The binder covers a surface of a DUF771 domain-containing protein that runs from an exposed strand, along a helix bearing aromatic and small nonpolar side chains, to a charged helical patch.

Target sequence: MPSFKVIEDESNYLVFTPEQFEAAVERARSYLEGQRWKVKDCIERLNGYRRSDFVNYVLIPKRDELERIGALLQWHDADHRDYLFKATTMSKWLDDNLDQITKGGWR

Starting minibinder, 89 residues: SMKYLYDMKNEVFIEVKESGERVPKIPEDPDEERAQLWLILDALKAKFAKKPSPQLREAIEALEVAIRTLAPDAIKKALRLVKEWNESQ

Here is the predicted structure of the unmutated complex.
């Protein structure tokens, strides 16, 4: 009598329960809370956008809006070494404006 | 949903519905994109604890960068390293 074991090839899969998936999403939702971003963080989100282009064609034209919504916390000037952003608000704003930024910003 | 799979060979998350149907789970937003990477990271860290290797460490480190930045190239690199590690064992 043939006896045979079926070996199922699951070697390429990582397996997760719905509870693990939901917990990871909840963890991700709080990830940026309390974080402050610099221009470098914004540029990394945008896959290597040039710093000068980001300042000239995104930050300068939209400064008032970014300050009003609380995304921009600190402007680079004589009293401040760098730009600072609220990570949660700035991340959302970048996502909402990604098409325009990718096309070259506000020239 | 009954469960989720990450297919390391094809680099795609899969939702397995209660019917048994398998559908790609495309992230709806950046929070879900980060969550999917975290799930992969947690699974690989558990494997690293049982069988450490430099190649697995490299994949884990790349995932941490991808999770922090969500930069498209960082994500692509991390998922490629996961695939290469899986192929090596």
């Amino acid at each position: 009598m043939p006896s045979f074991k079926v070996i199922e090839d699951e070697s390429n899969y990582l397996v997760f329960t719905p509870e693990q998936f939901e917990a990871a999403v909840e963890r991700a939702r709080s990830y940026l809370e309390g974080q402050r971003w610099k221009v470098k963080d914004c540029i990394e989100r945008l896959n290597g956008y040039r710093r000068s282009d980001f300042v000239n064609y995104v930050l300068i034209p939209k400064r008032d809006e970014l300050e009003r919504i609380g995304a921009l916390l600190q402007w680079h000037d004589a009293d401040h070494r760098d730009y600072l952003f609220k990570a949660t608000t700035m991340s959302k704003w970048l996502d909402d404006n990604l098409d325009q930024i990718t096309k070259g910003g506000w020239r | 949903s009954m469960k989720y799979l990450y297919d390391m060979k094809n680099e795609v998350f899969i939702e397995v519905k209660e019917s048994g149907e398998r559908v790609p789970k495309i992230p709806e937003d950046p929070d879900e994109e980060r969550a999917q990477l975290w799930l992969i990271l947690d699974a690989l860290k558990a494997k690293f604890a049982k069988k450490p290797s430099p190649q697995l460490r490299e994949a884990i480190e790349a995932l941490e960068v991808a999770i922090r930045t969500l930069a498209p190239d960082a994500i692509k690199k991390a998922l490629r390293l996961v695939k290469e590690w899986n192929e090596s064992q």

All structures and outcomes here are computed rather than measured, so every effect on binding is a prediction. Each variant is made from the template, meaning the best design so far, and is compared with it. Mutations always refer to the binder.

At the start, the binder's first strand pairs with the target's strand, its first helix lies against the target helix carrying Phe21, and the end of its second helix reaches target Glu44.

Problem. State whether K25M is predicted to be favourable or unfavourable for binding.

Solution. Neither; it looks neutral. Binder Lys25 lies in a loop against target Phe21, and methionine keeps that contact, plausibly because both offer the ring a flexible nonpolar stretch. A few contacts made by the binder's first helix disappear. The starting design remains the template.

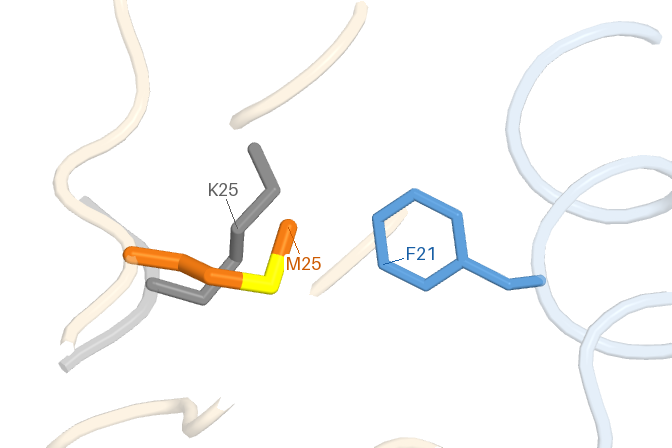
K25M beside target Phe21, with the old side chain in gray, the new one in orange and the target's residues in blue. Only one of the repeated predictions is pictured each time, with dashes for its possible hydrogen bonds; the description keeps to bonds found in a majority of the models.

Problem. If we swap in the R68K variant, does the modelled binder hold onto the target any differently?

Solution. Not really; same as before. Arg68, in the binder's second helix, forms a salt bridge with target Glu44, whereas lysine only grazes target Tyr31. Other changes may compensate: target Arg45 gains a hydrogen bond from the backbone of binder Leu70 and is no longer near the like charge of binder Arg34. Arg68 stays.

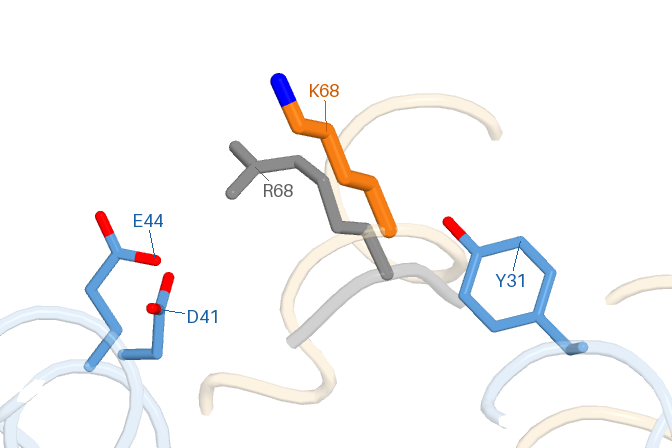
R68K with target Tyr31, Asp41 and Glu44.

Problem. Tell me plainly whether N86F helps or harms predicted binding.

Solution. Neither, really. Asn86, in the binder's third helix, hydrogen-bonds to target Asn12; phenylalanine instead rests against target Ser11 and Asn12. Among other shifts, binder Arg34 again parts from target Arg45. Trading a polar bond for surface contact seems an even exchange, and it is not adopted.

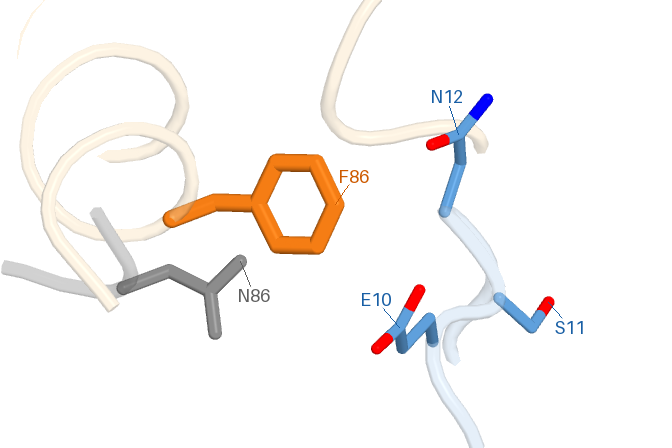
N86F with target Glu10, Ser11 and Asn12.

Problem. If we make V65K, do we lose predicted affinity?

Solution. No, we gain it. Val65, in the binder's second helix, has no consistent target contact, and lysine only brushes target Glu44. Its neighbours do more: binder Ile67 now meets target Tyr31, binder Arg68 forms a salt bridge with target Asp41, and binder Thr69 lies against target Trp37.

A positive charge near this acidic patch may help the whole helix settle. Binder Arg34 also parts from target Arg45, but that brings no net gain in R68K or N86F, so it is unlikely to be the whole explanation. The V65K variant becomes the template.

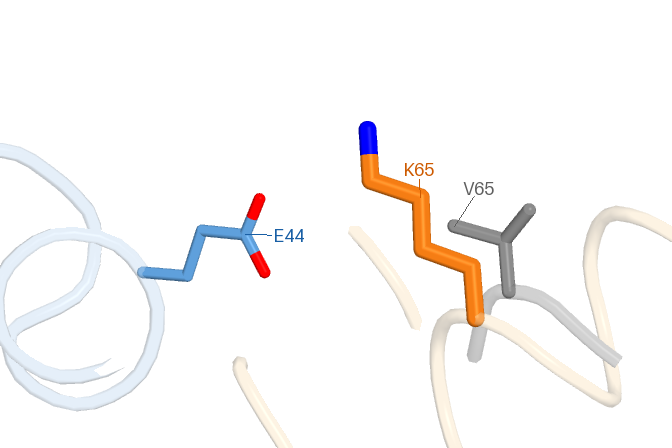
V65K with target Glu44.

Problem. Good or bad for predicted binding: R68K, now alongside binder Lys65?

Solution. Neither good nor bad. In this template, binder Arg68 hydrogen-bonds to target Gln35 and pairs with target Asp41. Lysine loses the hydrogen bond but keeps the salt bridge, suggesting that either positive side chain serves. Arginine is retained.

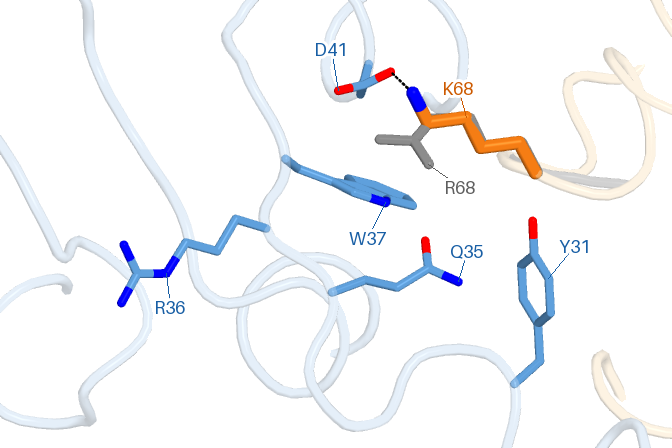
R68K with target Tyr31, Gln35, Arg36, Trp37 and Asp41.

Problem. I'm deciding whether to order the F13R variant. Is it expected to bind better or worse than the template?

Solution. Neither, it's about the same. Phe13, on the binder's second strand, touches target Phe16 and Phe21. Arginine, whose flat end can lie against aromatic rings, keeps only the latter contact, so the former seems dispensable. The template keeps Phe13.

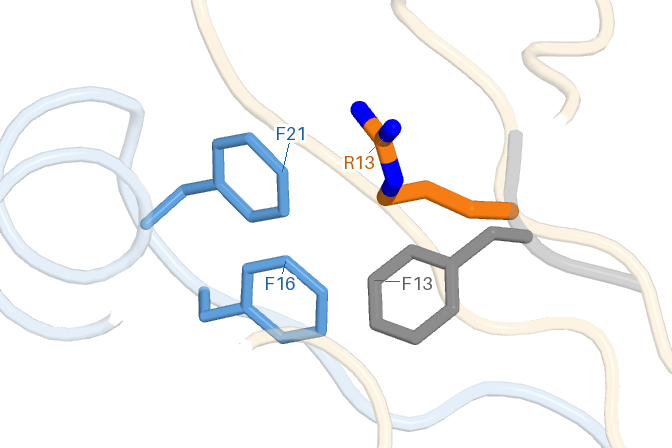
F13R with target Phe16 and Phe21.

Problem. State whether A35Q is favourable or unfavourable for computed binding.

Solution. Neither; it looks neutral. Ala35, in the binder's first helix, fits against target Ala24 and Val25. Glutamine keeps both contacts, reaches target Phe21 and hydrogen-bonds to its backbone. The cost of confining a longer polar side chain, or contacts lost elsewhere, may cancel the additions. Alanine stays.

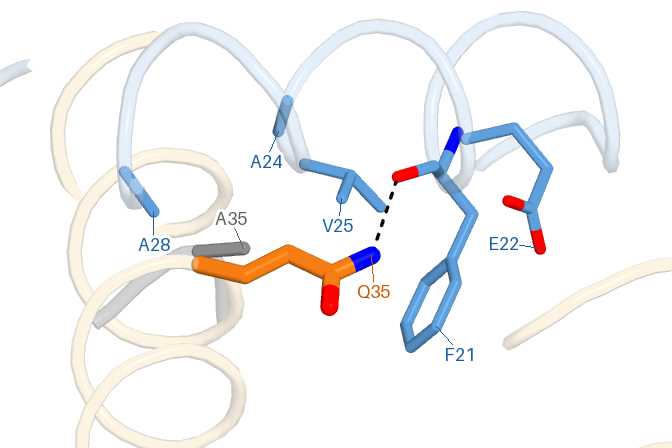
A35Q with target Phe21, Glu22, Ala24, Val25 and Ala28.

Problem. If we swap in the K9R variant, does the binder's predicted hold on the target change?

Solution. Not really. Binder Lys9 sits in the loop after the first strand, touching target Asn12. Arginine offers the same charge and meets the same partner, with no new hydrogen bond. The template is unchanged.

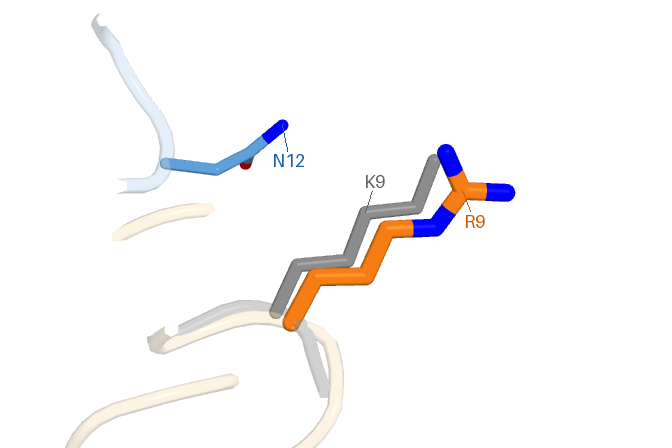
K9R with target Asn12.

Problem. Tell me plainly whether F13W helps or harms modelled binding.

Solution. Neither, really. Tryptophan on the binder's second strand meets target Phe16 and Phe21, just as phenylalanine does. The larger ring finds no extra partner and is not kept. Together with F13R, this suggests a position tolerant of different large side chains.

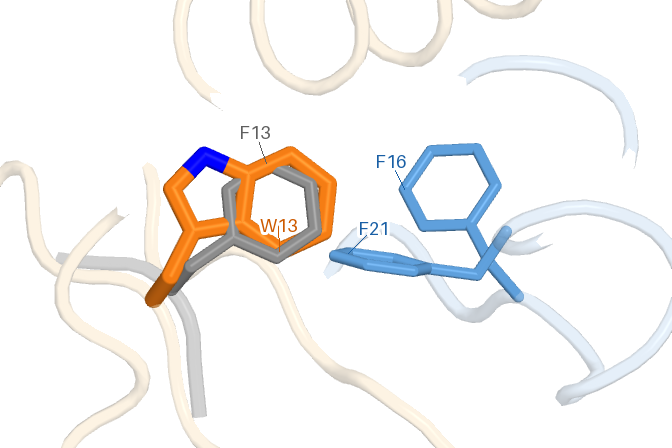
F13W with target Phe16 and Phe21.

Problem. If we make W38L, should we expect to lose affinity?

Solution. No, predicted affinity rises. Trp38, in the binder's first helix, lies against target Arg27, Ala28 and Tyr31, and leucine touches the same residues. Elsewhere, a salt bridge between binder Arg22 and target Glu8 disappears. These contacts do not explain the gain. Possibly the smaller side chain, which also suits a helix well, lets the two helices fit more comfortably. The template is now W38L+V65K.

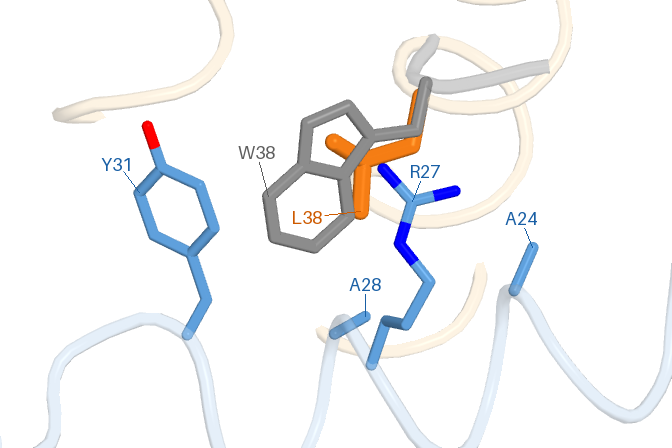
W38L with target Ala24, Arg27, Ala28 and Tyr31.

Problem. Good or bad for computed binding: E32Q?

Solution. Neither good nor bad. Glu32, early in the binder's first helix, touches target Phe21, while the uncharged glutamine has no lasting target contact. Neither the charge nor that contact appears to matter much. Glutamate remains.

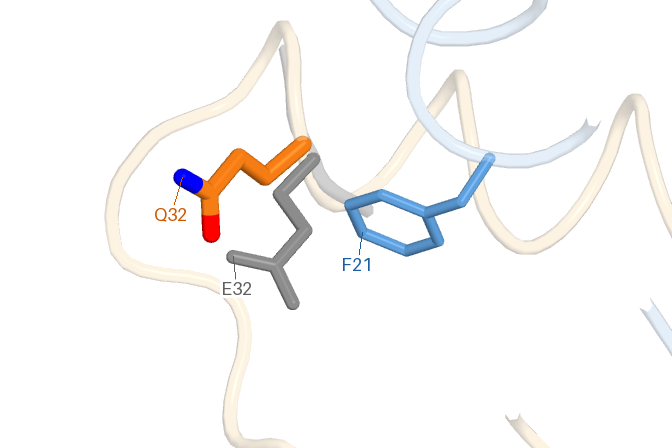
E32Q with target Phe21.

Problem. I'm considering ordering the L5A variant. Is its predicted binding better or worse than the template's?

Solution. Neither, it's about the same. Leu5, on the binder's first strand, rests on target Val15, and alanine still reaches it. Binder Asp7 also gains a hydrogen bond to target Tyr13. The strands pair through their backbones, which may be why bulk matters little here. Leucine is kept.

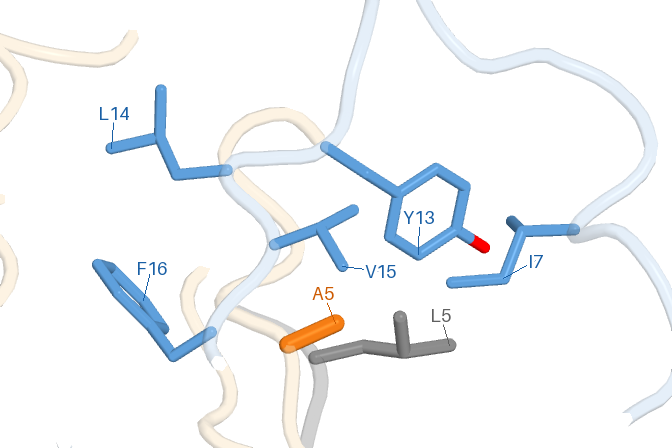
L5A with target Ile7, Tyr13, Leu14, Val15 and Phe16.

Problem. State whether D7L is expected to be favourable or unfavourable for binding.

Solution. Neither; it looks neutral. Asp7, on the binder's first strand, lies against target Tyr13, as does leucine, while binder Lys9 loses touch with target Asn12. A nonpolar neighbour for the ring brings no evident net benefit, so aspartate stays.

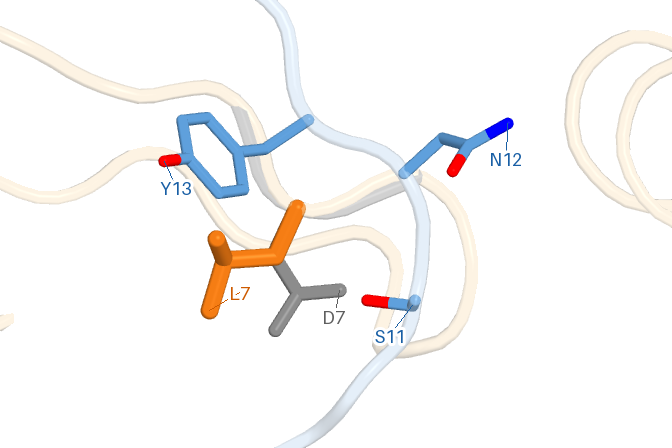
D7L with target Ser11, Asn12 and Tyr13.

Problem. If we swap in the L39M variant, does the modelled binder grip the target any differently?

Solution. Not really; same as before. Leu39, in the binder's first helix, nestles among target Phe16, Gln20, Phe21 and Ala24. Methionine loses Gln20 but still covers the nonpolar members of that group, which probably suffices. The template retains leucine.

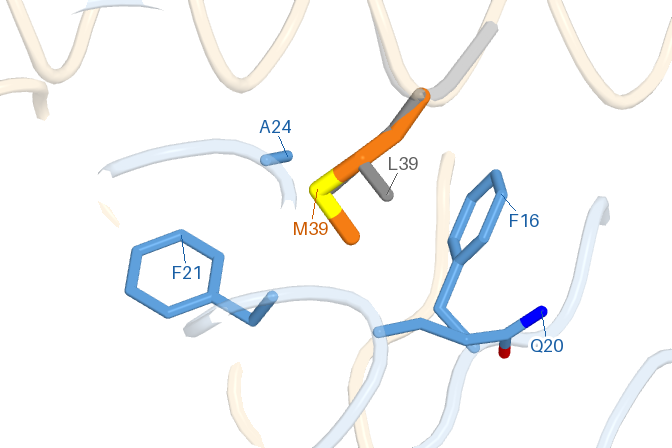
L39M with target Phe16, Gln20, Phe21 and Ala24.

Problem. Tell me plainly whether P72S is predicted to help or harm binding.

Solution. Neither, really. Pro72, at the start of the binder's third helix, touches target Asn47. Serine hydrogen-bonds to it through both backbone and side chain, and binder Lys65 settles against target Glu44. The new bonds may merely replace bonds to water, or be offset by losing proline's rigidity. Proline stays.

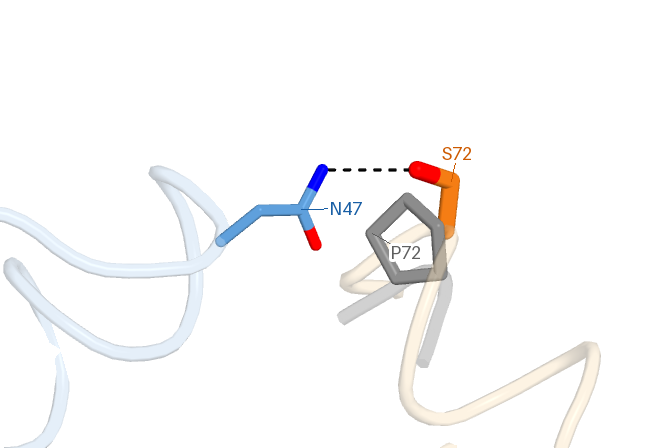
P72S with target Asn47.

Problem. If we make M8R, do we lose computed affinity?

Solution. No, it is kept at about the same level. Binder Met8, in the loop after the first strand, shares a backbone hydrogen bond with target Asn12 and touches both it and target Leu14. Arginine preserves all this and adds hydrogen bonds to the backbone of target Ser11 and Asn12. The contacts alone do not explain why no gain follows. Methionine remains.

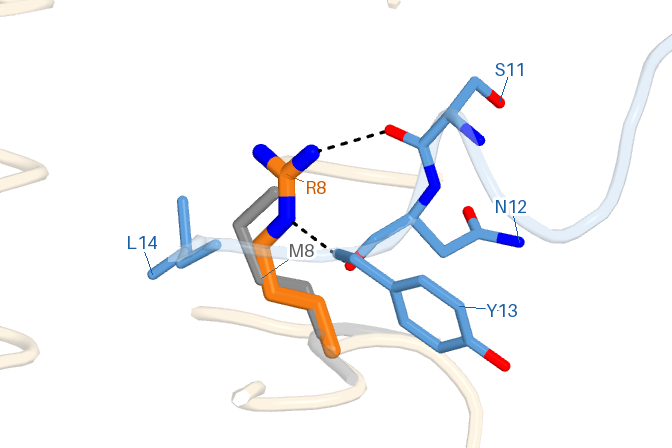
M8R with target Ser11, Asn12, Tyr13 and Leu14.

Problem. Good or bad for modelled binding: D73N?

Solution. Neither good nor bad. Asp73, in the binder's third helix, touches target Asn47 and hydrogen-bonds to it through the binder's backbone. The similarly shaped asparagine does the same, so the charge seems unnecessary. The mutation is not carried forward.

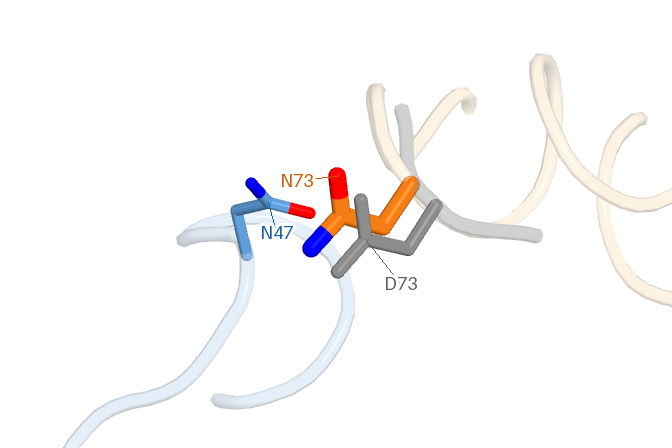
D73N with target Asn47.

Problem. Before I order the L5F variant, is it expected to bind better or worse than the template?

Solution. Neither, it's about the same. Binder Leu5 touches target Val15, and phenylalanine extends across the paired strands to target Tyr13 as well. With alanine also neutral, size at this position appears to matter little. Leucine stays.

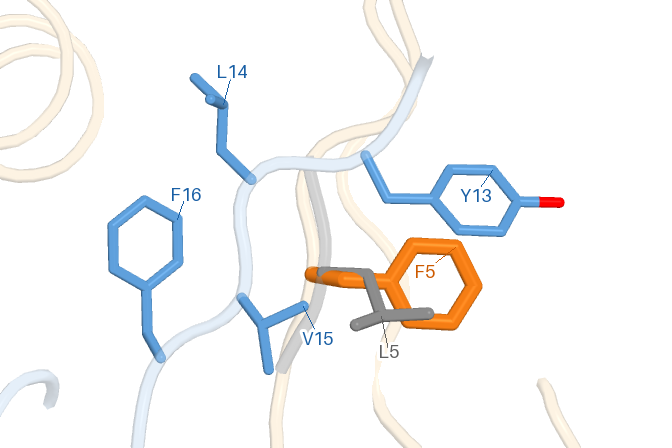
L5F with target Tyr13, Leu14, Val15 and Phe16.

Problem. State whether D42E is favourable or unfavourable for predicted binding.

Solution. Neither; it looks neutral. Asp42, in the binder's first helix, forms a salt bridge with target Arg27. Glutamate keeps it, presumably because the flexible arginine accommodates a longer acid. Binder Arg22 also regains its salt bridge with target Glu8, without evident benefit. The template keeps aspartate.

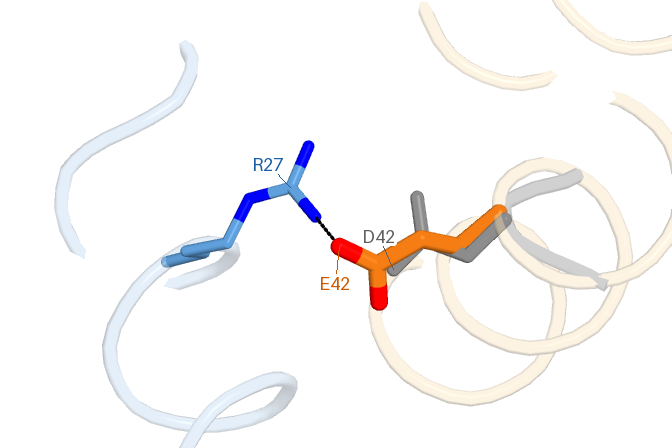
D42E with target Arg27.

The best design overall is W38L+V65K. It is predicted to bind far better than the starting design, and its interface is modelled with confidence.

Final sequence: SMKYLYDMKNEVFIEVKESGERVPKIPEDPDEERAQLLLILDALKAKFAKKPSPQLREAIEALEKAIRTLAPDAIKKALRLVKEWNESQ

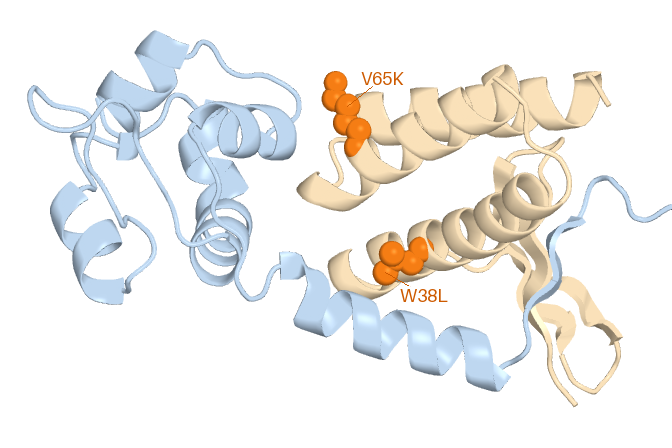
The whole final complex, with the target in pale blue, the binder in pale orange and the side chains of W38L+V65K as orange spheres.

The predictions favour a binder that engages three parts of this target. At the strand, binder Tyr4, Tyr6 and Met8 make backbone hydrogen bonds with target Phe16, Leu14 and Asn12. This region appears to need a well-placed backbone more than particular side chains, since binder positions 5, 7, 8 and 9 accept every replacement tried.

Along the target helix from Phe21 to Tyr31, the favoured binder face is largely nonpolar: leucine in preference to tryptophan at 38, leucine or methionine at 39, and alanine sufficing at 35. Beside these, an acid of either length at binder position 42 pairs with target Arg27.

At the acidic patch of target Asp41 and Glu44, the predictions favour lysine over valine at binder position 65, with arginine or lysine at 68. Binder Ile67 and Thr69 add contact with target Tyr31 and Trp37, and binder positions 72 and 73 meet target Asn47.

No variant is predicted to bind plainly worse, so the evidence on what to avoid is limited. It argues against the bulky tryptophan at binder position 38 and the short, uncharged valine at 65, and against assuming that a larger ring or an extra hydrogen bond will by itself raise predicted affinity.